Student: The target is a DUF4283 domain-containing protein from Cannabis sativa, possibly just one domain of it: MNLVENAVEDFSLDLVPNDINAKGTIRRTLAGKFFSKRKVFNGKLRSILTQMWNVHPGWRLQEIQNKIYIFRFSSETDALKVMSRGPWGPCGCFLLVTSMPDNGKWQSTDLQSVHLWVRLLGVPYRYITDENVGKIANRVGTLISADKTRVLVFCLFQV

The starting design is a 92-residue minibinder: MPKKYLIEIVEIEDGKGKKKPAIAFATKDEDDPRKVNVLLLIKENGVLRPYVGVVDDEKDDVFKVKDSDGNDLDIEFKITKELKELIKEVKS

Structure prediction before any mutation:
Amino acid sequence: MNLVENAVEDFSLDLVPNDINAKGTIRRTLAGKFFSKRKVFNGKLRSILTQMWNVHPGWRLQEIQNKIYIFRFSSETDALKVMSRGPWGPCGCFLLVTSMPDNGKWQSTDLQSVHLWVRLLGVPYRYITDENVGKIANRVGTLISADKTRVLVFCLFQV
Amino acid sequence: MPKKYLIEIVEIEDGKGKKKPAIAFATKDEDDPRKVNVLLLIKENGVLRPYVGVVDDEKDDVFKVKDSDGNDLDIEFKITKELKELIKEVKS
Repeated sequence: MNLVENAVEDFSLDLVPNDINAKGTIRRTLAGKFFSKRKVFNGKLRSILTQMWNVHPGWRLQEIQNKIYIFRFSSETDALKVMSRGPWGPCGCFLLVTSMPDNGKWQSTDLQSVHLWVRLLGVPYRYITDENVGKIANRVGTLISADKTRVLVFCLFQV
Repeated sequence: MPKKYLIEIVEIEDGKGKKKPAIAFATKDEDDPRKVNVLLLIKENGVLRPYVGVVDDEKDDVFKVKDSDGNDLDIEFKITKELKELIKEVKS
């Protein structure tokens, strides 16, 4: 069973549609919005993010509009690592990253959604239940999973 | 590393507080260690709108915010207990 299940999962990934090259590029690409009080030049931002992200070399940063960036990674694994561990705080500012929109048109939709781990504050411990955590998280987004021990939720938020 | 929380904030409107749920992120200010930068994402008409502020909780009871483009807004938020906890965790 386990060997067959592993093979089926691997084989299912191989059955992705014929546009896999286009999807592979999208899956290695993140869009980002940078929130800062002042201009931070791309060279400084790249230097800080290189140390912060600890991903394979060869990733690229391009500012495509004021404070809007595209990040192209060497692998989908690196892109997922950066997306799932956001937001980021380079230079004491904020960088929100998300996957490229399904249509690939980042210019028309900016950042449509973001996955975030957030901590719940102000919730008494006796109310930390699956039901209540779900109710609280769904007021601002869509709950994906929760870590009740650390009082964290992983949510999809529409931006 | 920004600290991030789902909190309830209070917007000051005509001297009255209006409670709103928000996702709050905070990071140390690069230039002034007494200050903390705060990003608030507040759900308005089904969309999260970003607001950026700078807080010195030793001097301020309220703070003003800017939009994502850096424009000053005439919007004030109260530095609530929950926000003070976030700020405290960010300061070393």

How does it sit?

Tutor: Every structure and outcome here is a computed prediction, with nothing measured in an experiment. The binder lays its strands across a hydrophobic surface. Its Ile23, Phe25 and Leu39 cover a patch including target Phe35, Phe94, Leu96 and Val118, while its Leu6 and Leu48 pair backbones with target Arg119 and Gln158. Binder Asp29 and Asp31 form salt bridges to target Lys37 and Arg38.

Student: What do Phe25Leu and Thr27Gln do in the first round?

Tutor: They come out far ahead in the prediction, and both enter the parent sequence, the best design so far. On binder strand 2, Leu25 keeps target Pro87 and Phe94 but gives up Leu96 and Leu116. The longer Gln27 hydrogen-bonds to the target backbone at Gly89 and Cys93, plausibly anchoring that loop. The whole binder shifts too, and neither edit can be credited alone.

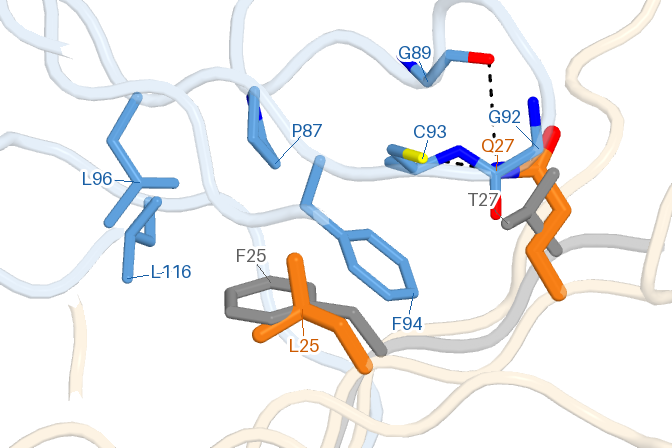
Phe25Leu and Thr27Gln, with old side chains gray, new ones orange, and target residues including Pro87, Gly89, Cys93 and Phe94 blue. In every panel, a dashed line is a polar contact in that particular model; only those that persist from model to model count as bonds in the text.

Student: What about Leu39Arg with Leu48Phe?

Tutor: That falls far behind in the prediction, with no reliable placement of the binder. In the parent sequence, Leu39 on strand 3 touches target Phe35 and Phe94, and Leu48 on strand 4 touches target Val140, Cys155 and Phe157. Burying a charge or crowding a snug site could be responsible.

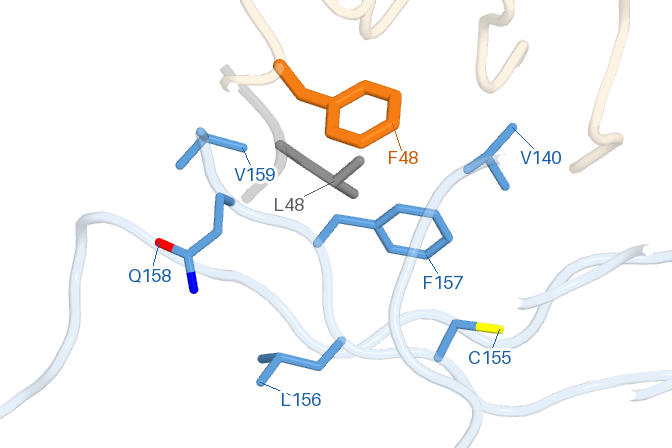
Leu48Phe beside target Val140, Cys155 and Phe157.

Student: And Glu11Thr, Leu25Ala and Lys28Arg?

Tutor: The modelled interaction gets much weaker. Binder position 11 loses its salt bridge to target Arg139, and the small Ala25 keeps target Phe94 but no longer reaches Pro87. Either loss could matter. Binder position 28 only grazes target Gly92 with either side chain.

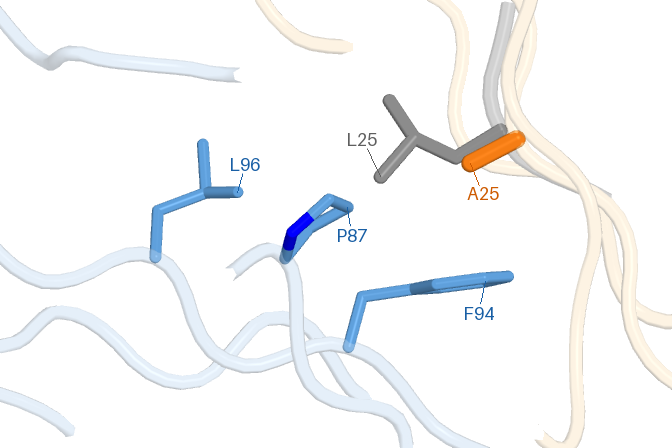
Leu25Ala with target Pro87, Phe94 and Leu96.

Student: How do Pro21Thr, Ile23Lys and Leu39Glu fare?

Tutor: They land far behind, and the prediction cannot settle on a bound arrangement. Binder Pro21 normally rests against target Arg139, and binder Ile23 against target Val118 and Val140. Charges at binder positions 23 and 39 would face hydrophobic surface, which probably offers little in return for the water they must shed.

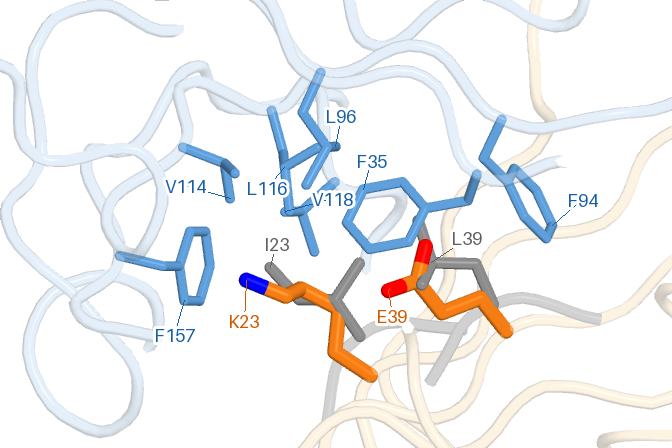
Ile23Lys and Leu39Glu with target Phe35, Phe94, Leu96 and Val118.

Student: What happens with Val10Ile, Lys43Ala and Ser68Gly?

Tutor: Predicted binding is much weaker. Ala43 cannot make the binder lysine's hydrogen bond to the backbone of target Arg139. In a binder loop, Gly68 loses serine's bond to target Lys33 and most of its contact with Phe35. Binder position 10 has no consistent contact either way, so the other edits are likelier causes.

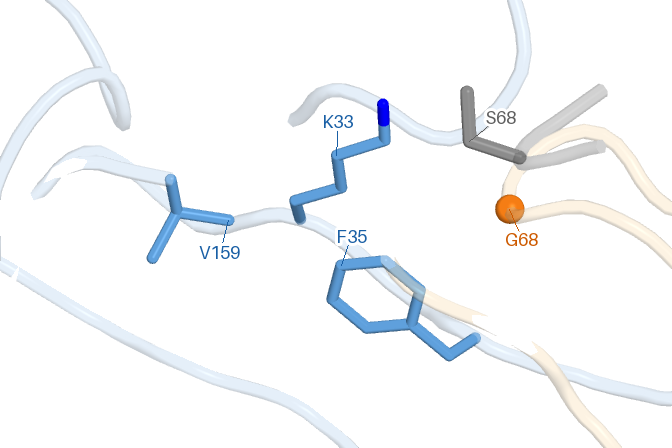
Ser68Gly near target Lys33, Phe35 and Val159.

Student: And a round with Pro21Lys, Glu30Asp and Glu82Asp?

Tutor: It trails far behind in the prediction. Binder Asp30 trades a salt bridge with target Lys44 for a hydrogen bond to the target's Gly92 backbone, and helix position 82 loses a faint touch on target Leu121. Binder Lys21 puts a positive charge beside target Arg139, whose bonds to binder Glu11 and Lys43 disappear. Repulsion is a plausible cause, though not isolated.

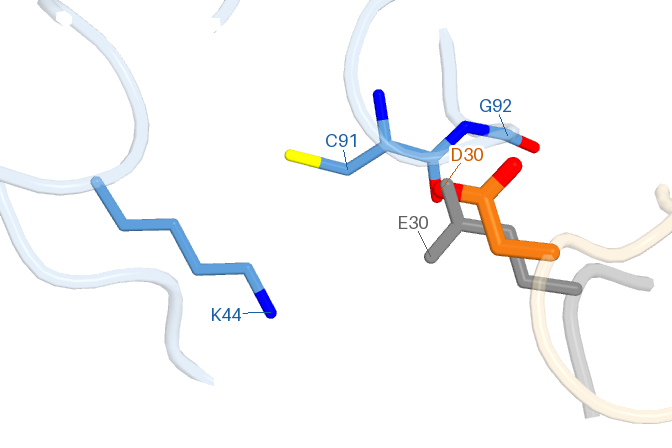
Glu30Asp with target Lys44, Cys91 and Gly92.

Student: What of Glu30Arg, Leu39Phe and Ser68Asp?

Tutor: The modelled interaction weakens sharply, leaving no trustworthy structure to read. Binder Arg30 reverses the charge that pairs with target Lys44, while binder Asp68 puts a charge near target Phe35. Binder Phe39 stays hydrophobic but may be too bulky. Any of these could contribute.

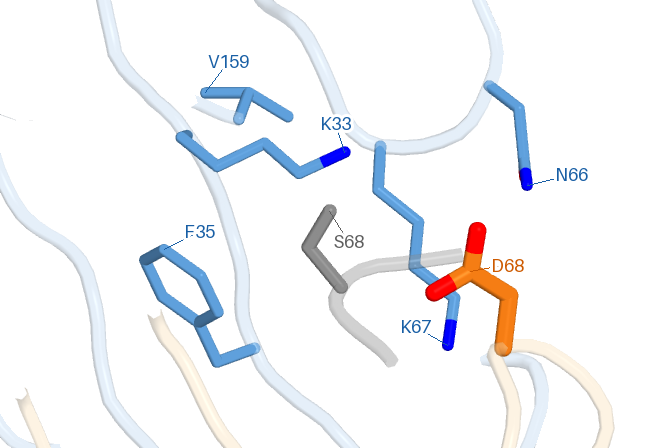
Ser68Asp laid onto the earlier design's pose, near target Lys33, Phe35 and Val159.

Student: What does Ile7Trp do alone?

Tutor: It comes out far behind in the prediction. On binder strand 1, tryptophan keeps isoleucine's contacts with target Pro87, Leu116 and Val118, and even adds Leu96. Elsewhere, though, binder Tyr5 loses its hydrogen bond to target Pro87, and binder Glu11 and Lys43 lose their bonds to target Arg139. The large ring seems to fit only at the expense of other contacts.

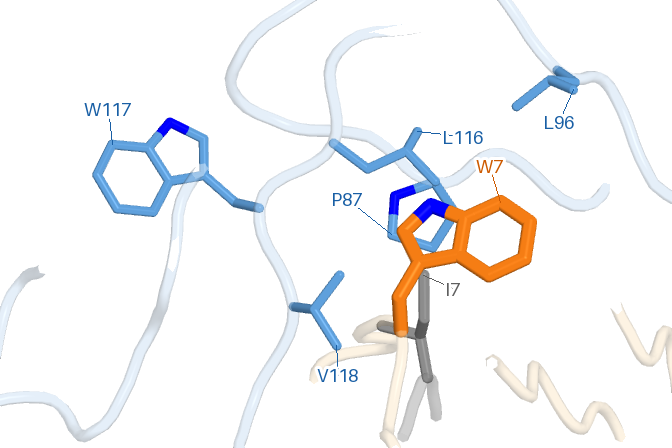
Ile7Trp among target Pro87, Leu96, Leu116 and Val118.

Student: How about Leu25Arg, Gln27Thr and Asn37Thr?

Tutor: Predicted binding drops steeply, and the binder's position becomes uncertain. Arg25 brings charge to the spot facing target Pro87 and Phe94. The other edits remove the binder amides that bond to the target backbone at Gly89, Gly92 and Cys93, so packing and hydrogen bonding probably suffer together.

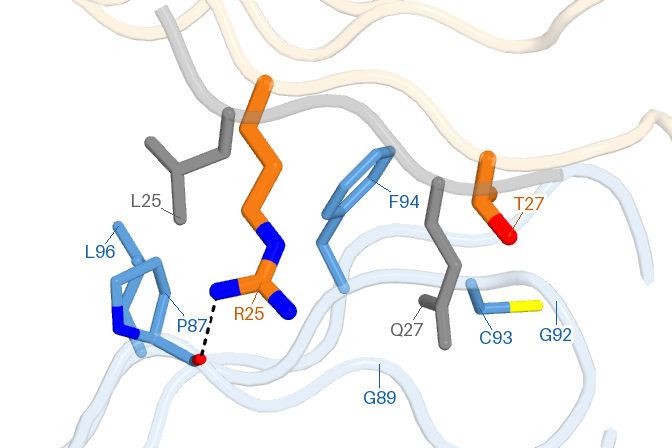
Leu25Arg and Gln27Thr with target Pro87, Gly89, Cys93 and Phe94.

Student: And Glu30Asp, Glu82Lys and Leu86Met?

Tutor: The prediction is about level, so the parent sequence stays. Binder Asp30 again loses target Lys44. On the binder helix, Lys82 gains packing and a hydrogen bond with target Leu121, which Met86 merely brushes. These effects may cancel, or each may be small, suggesting that Glu30Asp alone does not explain the earlier drop.

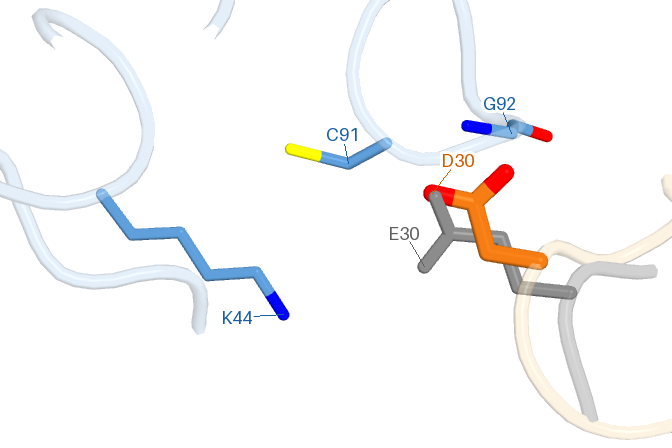
Glu30Asp beside target Lys44, Cys91 and Gly92.

Student: What does Tyr5Leu do?

Tutor: The modelled interaction gets stronger, and Leu5 joins the parent sequence. In this binder loop, tyrosine lies against target Pro87, Trp88 and Gly89 and hydrogen-bonds to the Pro87 backbone. Leucine gives up that bond and nestles against target Trp88 and Phe94, while binder Ile23 and Asn37 gain target Leu116 and Phe94, respectively. A better hydrophobic fit apparently outweighs the lost bond.

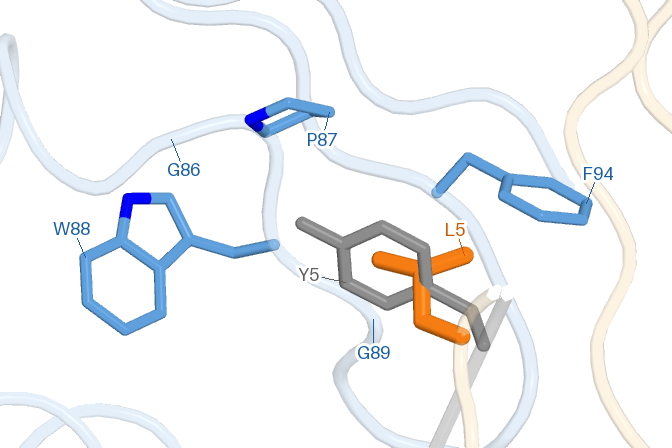
Tyr5Leu with target Pro87, Trp88 and Phe94.

Student: What about Pro21Glu with Ile23Thr?

Tutor: The pair falls far behind in the prediction. Binder Glu21 gains a salt bridge to target Arg139, but binder Glu11 loses its own. Binder Thr23 keeps target Val118 and meets Phe157, yet lets go of Leu116 and Val140. A smaller, more polar side chain probably covers this patch poorly, though the two edits are not separated.

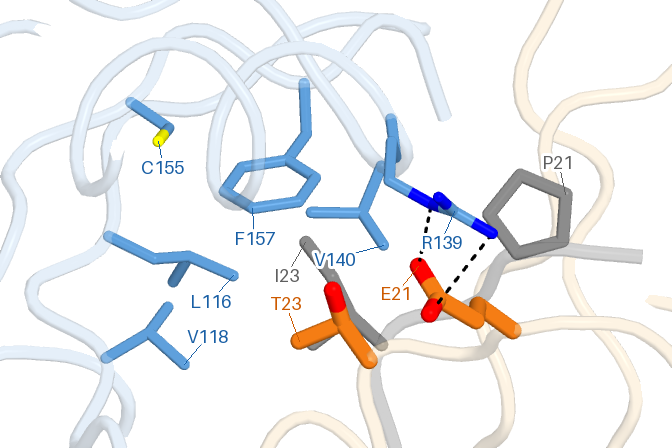
Pro21Glu and Ile23Thr with target Leu116, Val118, Arg139 and Val140.

Student: How do Ile7Val, Leu48Gln and Asp69Asn turn out?

Tutor: They come out ahead in the prediction, and all are carried forward. Binder Gln48 keeps leucine's backbone pairing and its packing against target Cys155 and Phe157, while adding hydrogen bonds to the target backbone at Val140 and Leu156. Binder Val7 preserves isoleucine's contacts, and Asn69 holds target Lys33 by a hydrogen bond instead of a salt bridge. Gln48 is a tempting but unproven explanation. The salt bridges from binder Glu11 and Glu30 vanish, so neither looks essential.

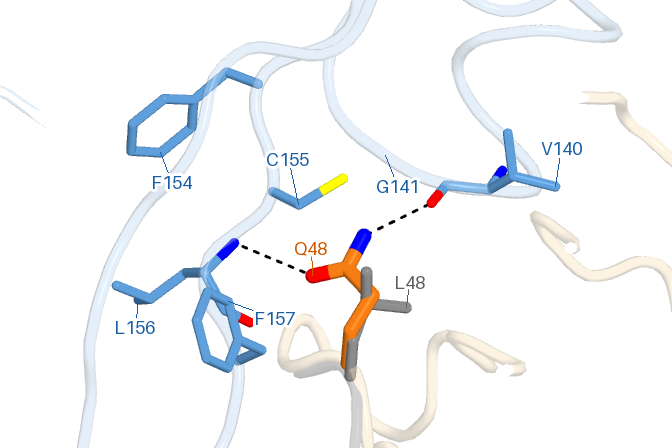
Leu48Gln with target Val140, Cys155, Leu156 and Phe157.

Student: And Leu6Asp, Glu8Ile and Leu39Ser?

Tutor: The modelled interaction becomes much weaker. Binder Ile8 cannot keep glutamate's salt bridge to target Arg119, which binder position 6 only skims before and after. Binder Ser39 bonds to the backbone of target Gly92 but loses Phe35 and Leu96. The binder shifts, and its Gln27 loses target Cys93 and Phe94. Lost hydrophobic cover and lost charge pairing may both count.

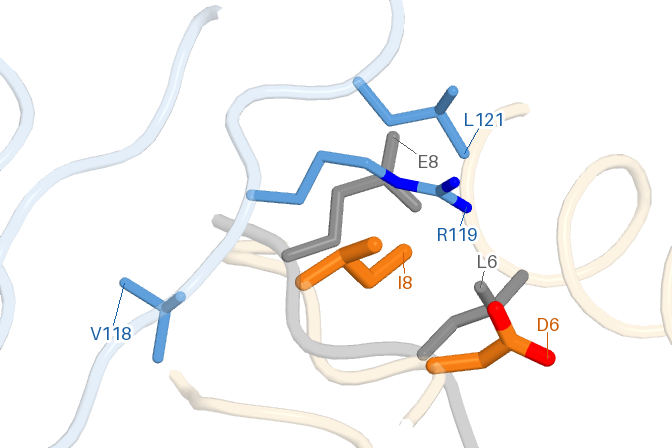
Leu6Asp and Glu8Ile near target Val118, Arg119 and Leu121.

Student: What about Leu6Phe?

Tutor: Predicted binding is essentially unchanged, and the edit is not kept. The ring lies against target Arg119 more fully than leucine does, and binder Val54 picks up target Lys37, but the added contact brings no clear benefit.

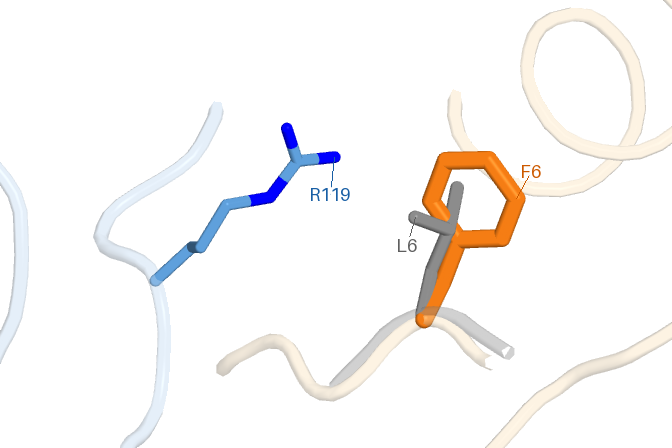
Leu6Phe beside target Arg119.

Student: And Glu30Thr?

Tutor: It roughly ties in the prediction, so Glu30 stays. Both side chains touch target Cys91, and with the bridge to target Lys44 already absent, this binder loop seems to have little need of the charge.

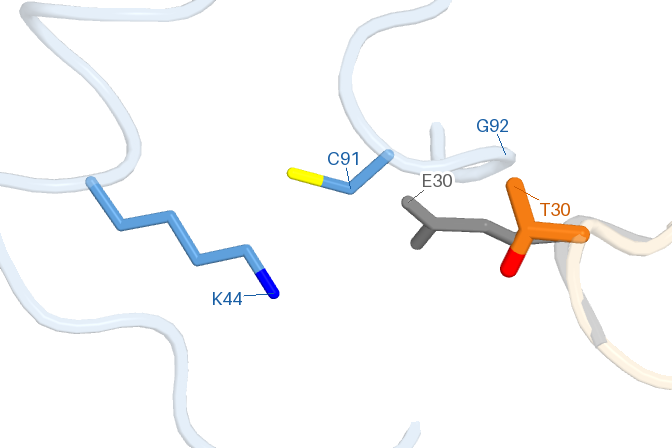
Glu30Thr with target Lys44, Cys91 and Gly92.

Student: What does Lys3Glu do?

Tutor: The modelled interaction holds steady, and the parent sequence is retained. Either binder residue makes only glancing contact around target Gly89, which probably explains why reversing the charge matters so little.

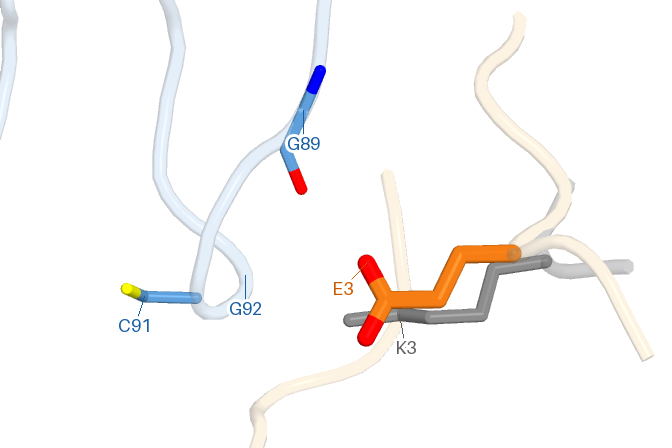
Lys3Glu near target Gly89, Cys91 and Gly92.

Student: Which design is best overall?

Tutor: The one carrying Tyr5Leu, Ile7Val, Phe25Leu, Thr27Gln, Leu48Gln and Asp69Asn. It stands far ahead of the start in the prediction, with a confidently modelled interface: MPKKLLVEIVEIEDGKGKKKPAIALAQKDEDDPRKVNVLLLIKENGVQRPYVGVVDDEKDDVFKVKDSNGNDLDIEFKITKELKELIKEVKS

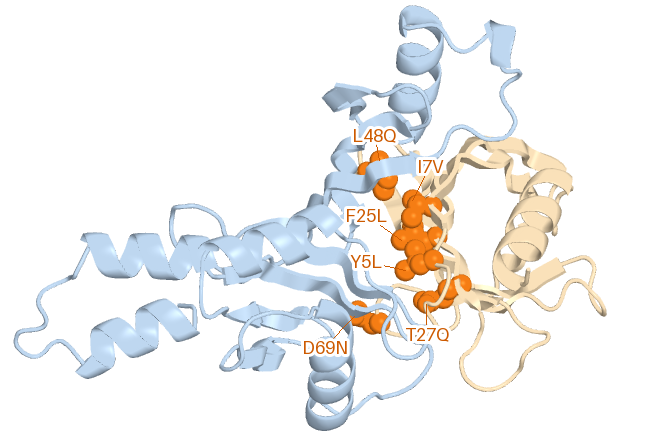
The whole final complex, with the target pale blue, the binder pale orange, and side chains that differ from the start as orange spheres.

Student: So what does this target want from a binder?

Tutor: The predictions favor moderately sized aliphatic side chains over its hydrophobic face. Binder Leu5, Leu25 and Leu39 gather around target Phe94, while binder Val7, Ile9 and Ile23 surround target Val118. Backbone pairing holds the edges, joining binder positions 7 and 9 to target Arg119, and binder position 48 to target Leu156 and Gln158.

They also favor polar side chains that reach exposed target backbone, as binder Gln27, Asn37, Lys43 and Gln48 do. The best design keeps its Ser68 against target Phe35, and its acidic Glu8, Asp29 and Asp31 opposite target Arg119, Lys37 and Arg38, though none of these is tested alone. Binder positions 3, 6 and 30 look more tolerant.

The predictions argue against tryptophan at binder position 7. Less directly, because those edits come in groups, they argue against charged or small side chains at 23, 25 and 39, and phenylalanine at 39 or 48. An extra contact is not expected to help if it unsettles the fit around it.